# Exploring a minibinder's interface with a phage tail assembly protein

The target is a phage tail assembly protein from Bacillota.

Target sequence: MAYEQKKDTINGVDYTFQKVPPREWVKIRQRCKDKNGQALEEKLYDEILSHIVVTPKITMDDFEEVEDMEAVMEAAITFQCRRAETV

Starting minibinder sequence: SLEEILEAQIDEVEEEQEALRQKNAEALAKAGGKRTEKEIKREHMAPIRPLLFKQIDLTAALEEVLSQ

Computed backbone of the complex, before any changes:
């Protein structure tokens, strides 16, 4: 029932990330691509904050520095895309 | 096989990401003086960002292959 979570402290703020299930992740990826298959970065970041970052509940506008926002994005993407070991 | 190709490509991306993270950590440890911490963080995000997007695409492709 419970999805995998990870806690991380980034620039003094404690984040909790939760993995999005595979089917929902495919849907997020698809809606964040343009007609040429290029990433819609702003939309992708919104989706990450809405679905992967459980706490704190924030938007892109809540970050004072772009570098802090991108560190959160790096941590969240790395956590989401970490491959589970297959047996 | 396609699974093996994707796994190798994901491994390469992850190795490249780790190398960039180690370089960034070393640069931040020396922060001050001539380069600000903010500049060092920005220099990291430029090369790491395309690798993050590539990782998203590769891992999604692998999940599709494994779910057949």
């Amino acid at each position: 029932m419970a999805y995998e979570q990870k806690k991380d402290t980034i620039n003094g703020v404690d984040y909790t990330f939760q993995k999005v299930p595979p089917r929902e992740w495919v849907k997020i990826r698809q809606r964040c691509k343009d007609k040429n298959g290029q990433a819609l970065e702003e939309k992708l970041y919104d989706e990450i904050l809405s679905h992967i970052v459980v706490t704190p509940k924030i938007t892109m506008d809540d970050f004072e520095e772009v570098e802090d926002m991108e560190a959160v994005m790096e941590a969240a993407i790395t956590f989401q895309c970490r491959r589970a070991e297959t047996v | 096989s396609l699974e093996e190709i994707l796994e190798a490509q994901i491994d390469e991306v992850e190795e490249e990401q780790e190398a960039l993270r180690q370089k960034n950590a070393e640069a931040l440890a020396k922060a001050g003086g001539k380069r600000t911490e903010k500049e060092i963080k920005r220099e990291h995000m430029a090369p790491i960002r395309p690798l993050l997007f590539k990782q998203i695409d590769l891992t999604a492709a692998l999940e599709e292959v494994l779910s057949q």

All structures and binding effects described here come from computation, not from measurement.

## The central face of helix 2

If you make M45N and I56Y in this binder, predicted binding goes down sharply. M45 rests against target E70, and I56 nestles among target W25, R29 and I77. Tyrosine may be too bulky there, but the variant has no reliable pose, and the two effects cannot be separated. The starting design remains the running best.

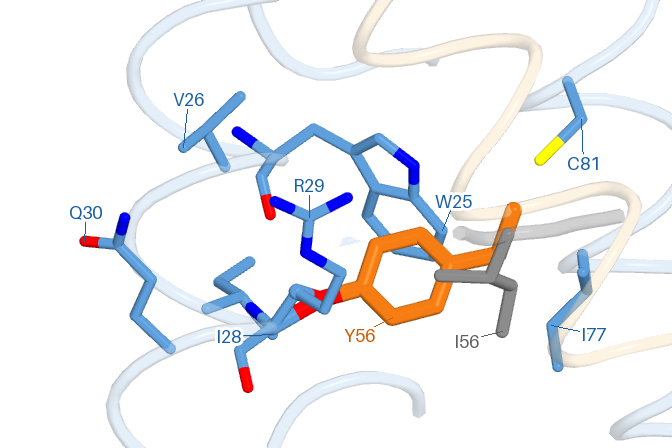
I56Y near target W25, R29 and I77, with the old side chain gray, the new one orange and target residues blue. Only one of the repeated predictions is pictured each time, with dashes for its possible hydrogen bonds; the text goes by what most predictions agree on, which may be fewer bonds.

Here Q55S is examined, and modelled binding is greatly diminished. Q55 lies against target C81, whereas the serine variant cannot be placed with confidence. Serine is probably too short to cover that surface.

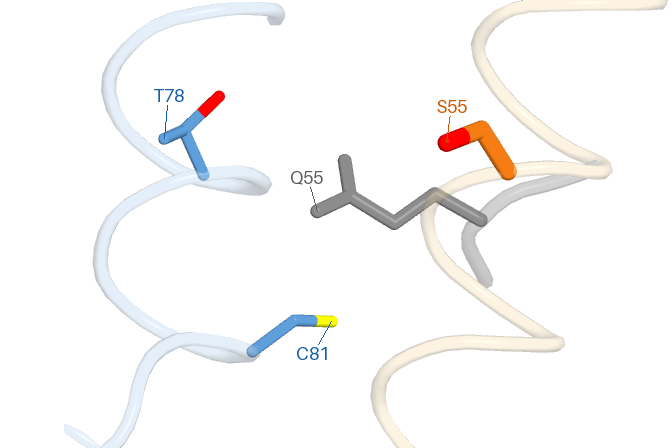
Q55S beside target T78 and C81.

On the matter of R49F, predicted binding suffers badly. R49 forms a salt bridge with target E70, which an uncharged ring cannot replace. No dependable pose emerges, but the missing charge pair is a likely cause.

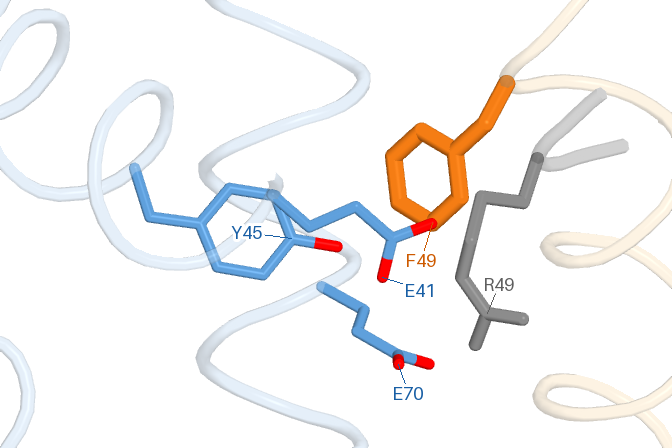
R49F with target E41, Y45 and E70.

If you make L52R, expected binding falls steeply. L52 sits against target E74 and I77, and with arginine the binding arrangement becomes uncertain. Despite the nearby glutamate, this spot seems to suit a compact hydrophobic group better than a long, charged one.

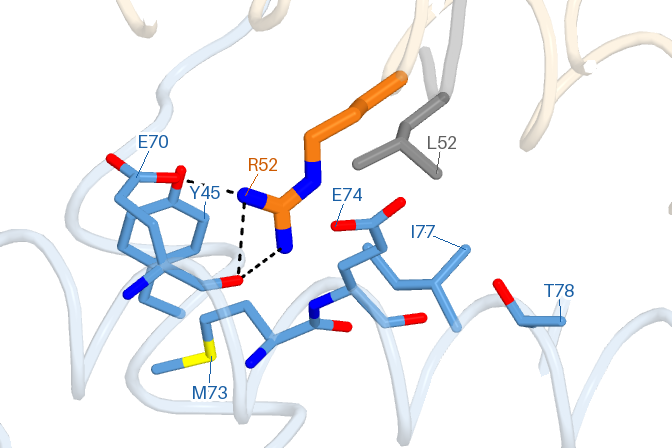
L52R among target E70, M73, E74 and I77.

The next trial examines L52F, which diminishes predicted binding. The ring keeps leucine's contacts with target E74 and I77, and binder F53 gains one with target A39. These contacts do not explain the decline, though leucine's shape may simply fit better.

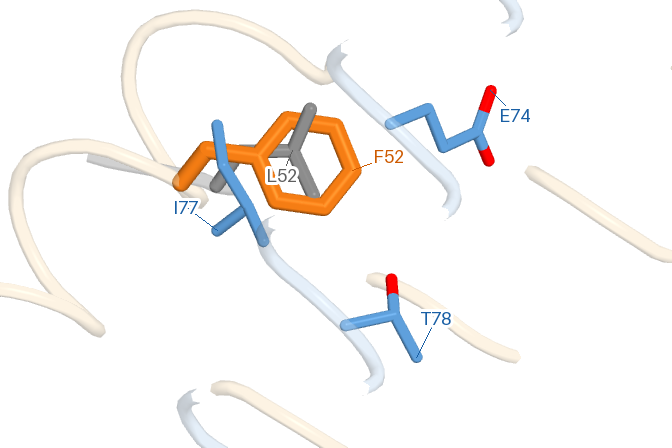
L52F next to target E74, I77 and T78.

As for R42P with H44F, computed binding suffers heavily. R42 pairs with target E67, and H44 hydrogen-bonds to target E74. The variant yields no trustworthy pose. Neither new side chain can make those polar bonds, and proline tends to disrupt helices, so either swap could be responsible.

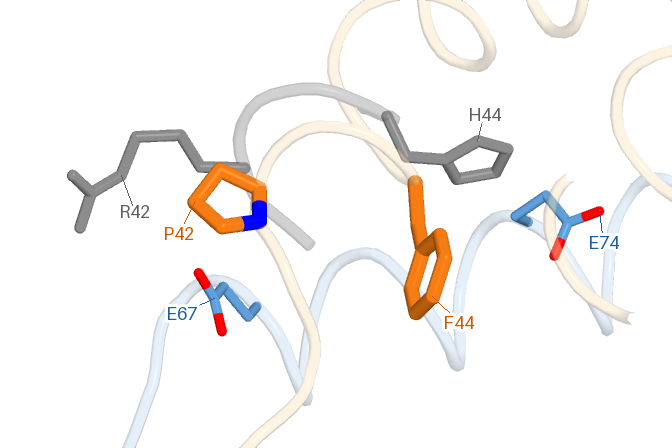
R42P and H44F with target E67 and E74.

## Along helix 1

If you make N24K, predicted binding goes up, and this becomes the running best. Neither asparagine nor lysine touches the target steadily, so contacts do not explain the gain. Lysine may help indirectly, since it favors helices more than asparagine does and adds positive charge opposite an acidic partner.

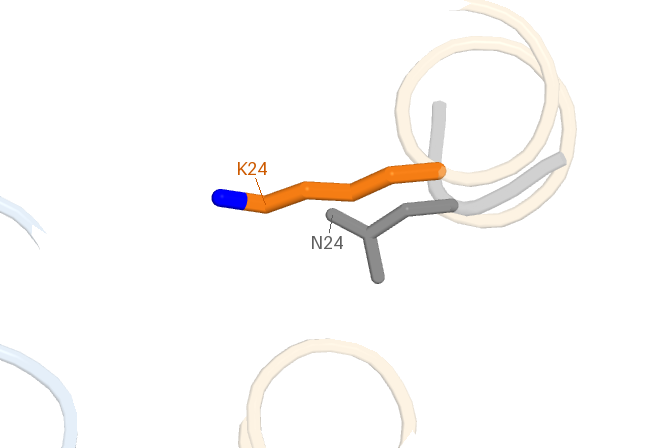
N24K, with no target residue close enough to be drawn.

Here I10K is examined on the new running best. Modelled binding is diminished by it. I10 leans on target R83, while lysine instead hydrogen-bonds to the backbone of target C81. The new bond apparently does not repay the lost packing.

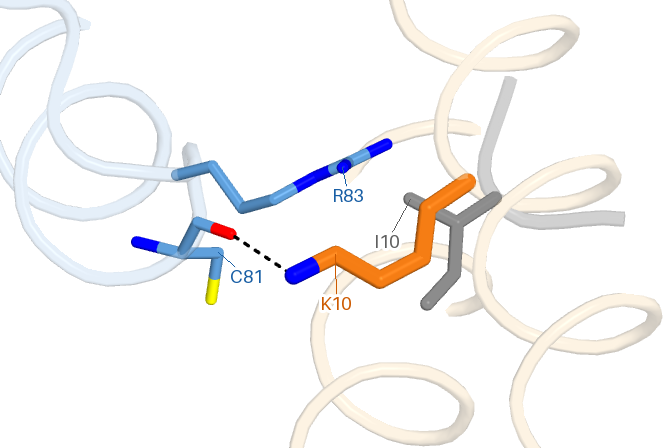
I10K near target C81 and R83.

## Across the length of helix 2

On the matter of Q55Y, predicted binding improves, and the swap joins N24K in the running best. Tyrosine meets target C81 as glutamine does, although binder D57 loses a salt bridge to target R29. Taken with the serine trial, this suggests that position 55 rewards a side chain that covers more surface.

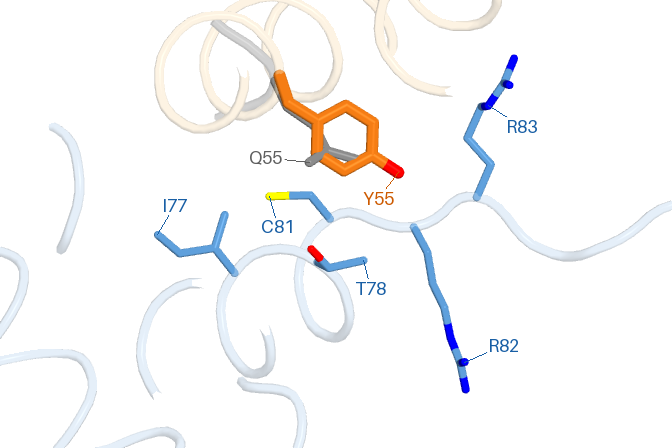
Q55Y among target T78, C81, R82 and R83.

If you make R42E, computed binding goes down. Glutamate still touches target E67, but it replaces arginine's salt bridge with two negative charges close together. Repulsion where there was attraction plausibly accounts for the loss.

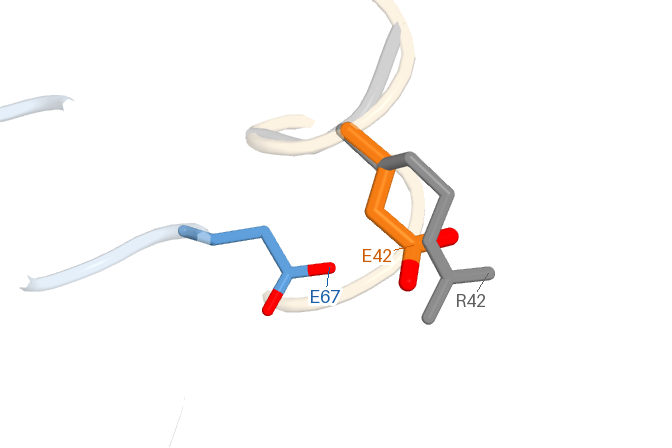
R42E beside target E67.

Here I48M and D57E are examined together. Predicted binding is enhanced, and both enter the running best. I48 only grazes target E74, whereas methionine settles against it. D57 forms a salt bridge with target K33, while the longer glutamate reaches both K33 and R29. Extra reach may help at either position, and the trial does not divide the credit.

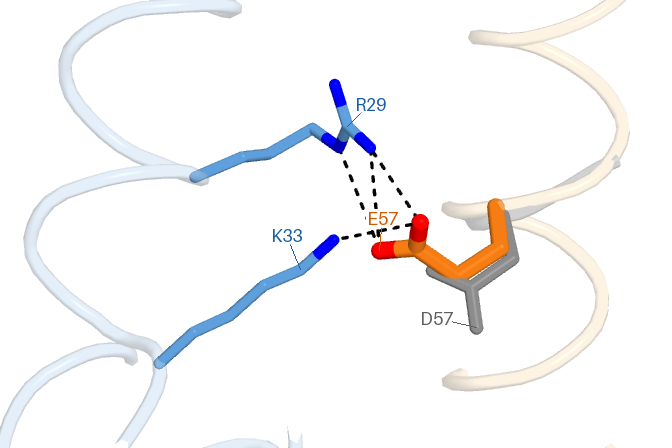
D57E with target R29 and K33.

## Around target R83

As for E14D, modelled binding suffers. E14 forms a salt bridge with target R83, but aspartate makes no lasting contact. The charge is unchanged, so a side chain one carbon shorter probably cannot span the gap.

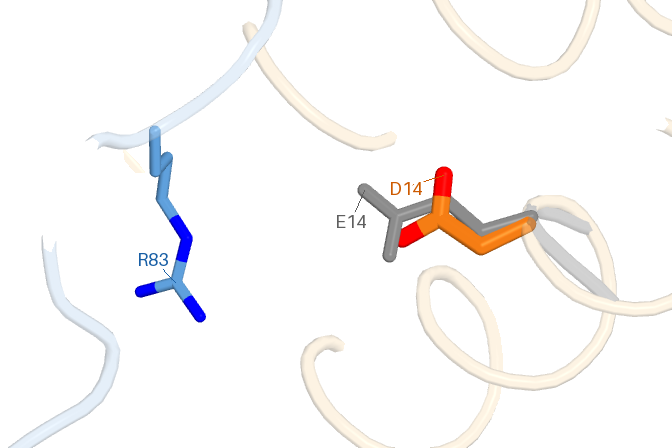
E14D near target R83.

If you make E7D, predicted binding stays about where it is. E7 only brushes target R83, while D7 gains a salt bridge and a backbone hydrogen bond with it. The added contacts bring no clear benefit, perhaps because water competes for them, and the running best keeps E7.

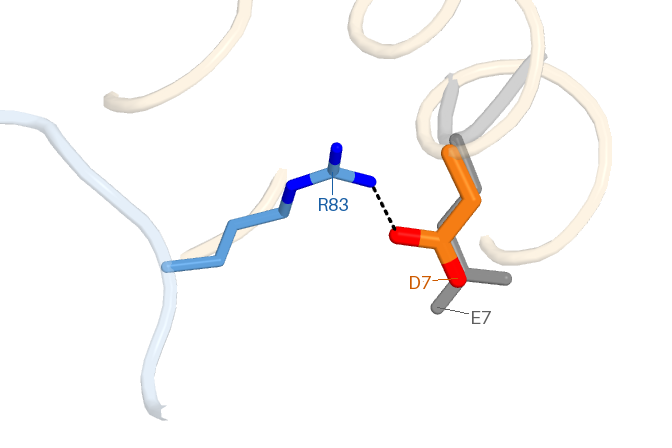
E7D beside target R83.

## Hydrophobic contacts and their polar neighbors

Here F53S is examined, and expected binding is diminished. F53 lies across target A39, E41 and L44, none of which serine holds on to. Binder K41 gains a salt bridge with target D68, seemingly too little to make up for the ring.

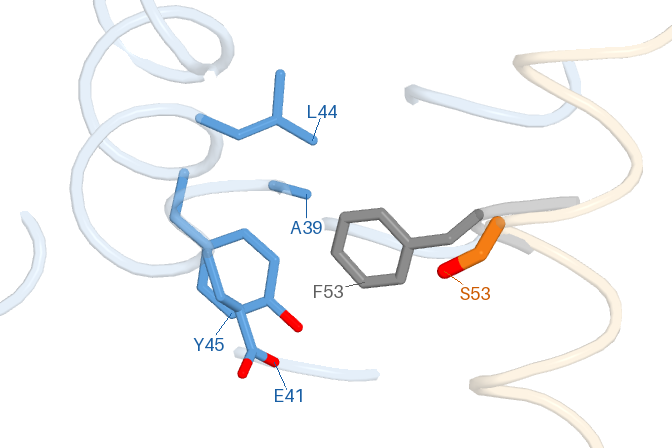
F53S with target A39, E41, L44 and Y45.

On the matter of R21L with F53L, predicted binding suffers. R21 has a salt bridge to target E74 and a hydrogen bond to target T78, while L21 merely skims E74. L53 likewise makes only faint contact with target A39, E41 and L44. Both leucines seem to lack reach, though their separate costs are unknown.

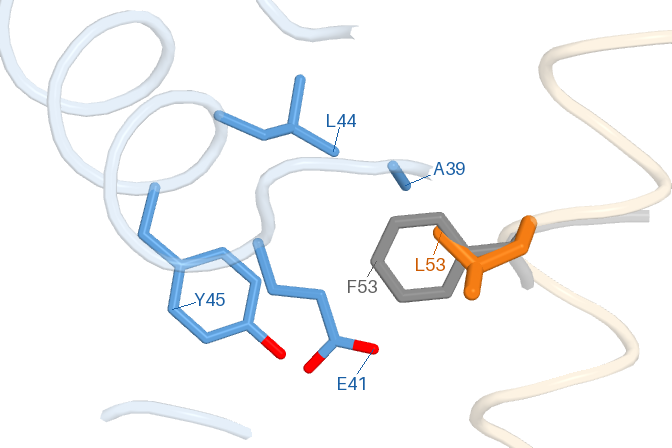
F53L near target A39, E41, L44 and Y45.

If you make I5E and M45G, computed binding stays roughly put, and neither swap is kept. Position 5 has no stable target contact before or after. Glycine gives up most of methionine's contact with target E70, while binder K41 picks up a salt bridge to target D68. This apparent tolerance at 45 hints that I56Y is the costlier swap in the first trial, without proving it.

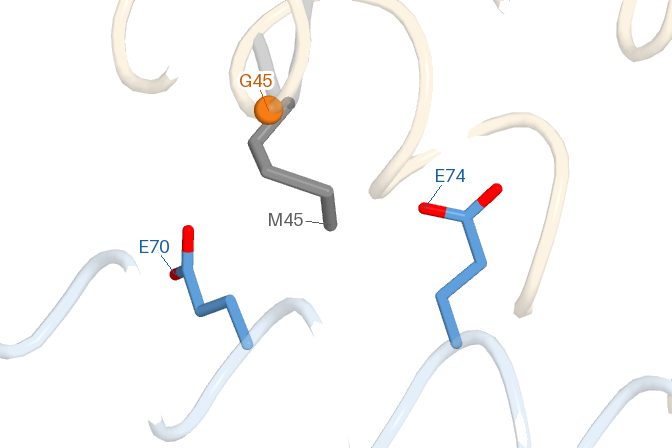
M45G beside target E70 and E74.

Here M48N and L52N are examined, and predicted binding is greatly diminished. N48 trades methionine's packing for a hydrogen bond to target E74, and N52 still meets target E74 and I77. Binder R21 loses its hydrogen bond to target T78, while binder K41, R42 and M45 gain contacts with target D68, E67 and V66, respectively. Burying polar amides in place of hydrophobic groups probably costs more than those contacts return.

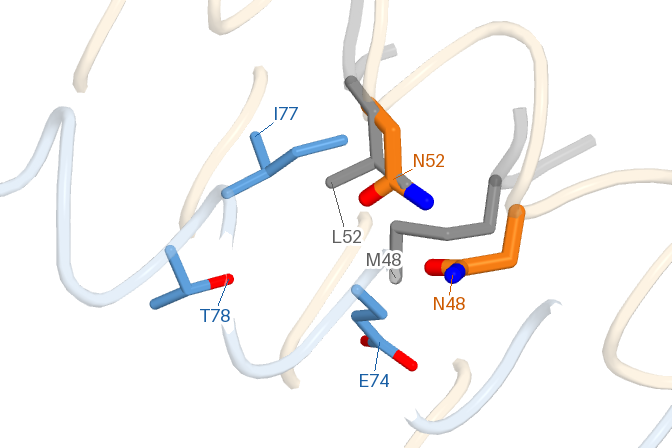
M48N and L52N with target E74, I77 and T78.

## Opposite the target's basic residues

As for M48I with E57L, modelled binding suffers severely. The restored isoleucine still rests on target E74. Leucine, however, forfeits the salt bridges to target R29 and K33 and scarcely reaches R29, which binder A60 also stops touching. The lost charge pairs are the likelier cause, although neither swap is tested alone.

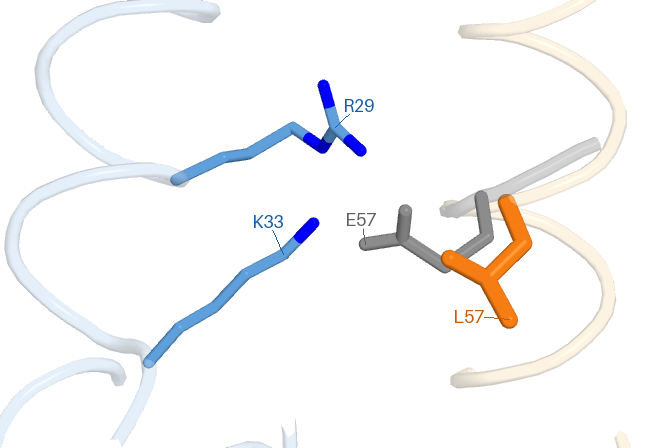
E57L next to target R29 and K33.

If you make E14Q, predicted binding goes down. Glutamine has about the length of glutamate but no charge, and the salt bridge to target R83 disappears with no stable contact in its place. Together with E14D, this suggests that position 14 needs both charge and reach.

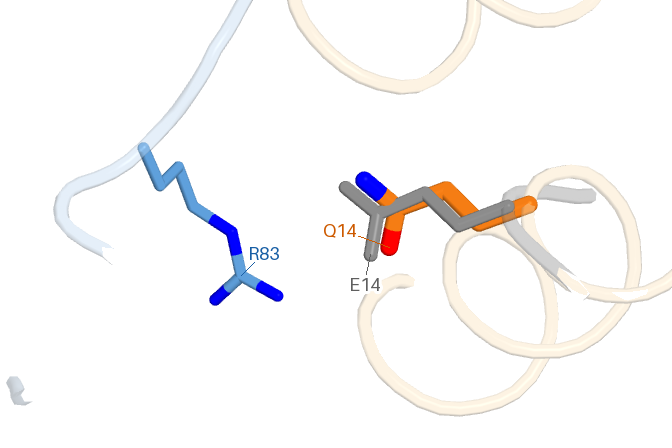
E14Q beside target R83.

## The interface as a whole

The best design overall carries N24K, I48M, Q55Y and D57E, and is predicted to bind far better than the start.

Final sequence: SLEEILEAQIDEVEEEQEALRQKKAEALAKAGGKRTEKEIKREHMAPMRPLLFKYIELTAALEEVLSQ

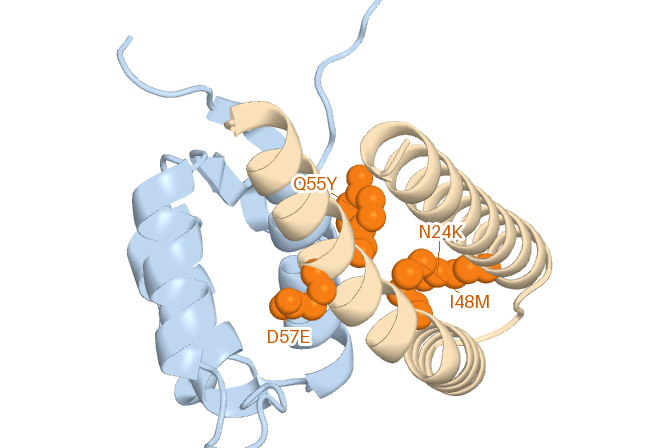
The final complex, with the target pale blue, the binder pale orange and side chains that differ from the start as orange spheres.

The predictions favor a binder with a closely fitted, largely hydrophobic face on helix 2. Binder M48 and L52 cover the surface around target E74 and I77, and binder I56 fits among target W25, R29 and I77. Aromatic rings suit binder position 53, against target A39, E41 and L44, and position 55, against target C81. Bulk is not favored everywhere, since position 52 prefers leucine to phenylalanine.

Around that face, the predictions favor complementary charges on long side chains. Binder R21, R42 and R49 pair with target E74, E67 and E70, respectively. Binder E14 pairs with target R83, and binder E57 with target R29 and K33. Lysine is favored at binder position 24 despite having no steady contact, while positions 5, 7 and 45 appear more forgiving.

The designs to avoid, by these predictions, shorten or neutralize binder E14, remove or reverse those other paired charges, shrink positions 53 or 55, or put polar groups in place of I10 or L52. Proline within helix 2 and a large ring at 56 also look risky, though each appears only alongside another swap.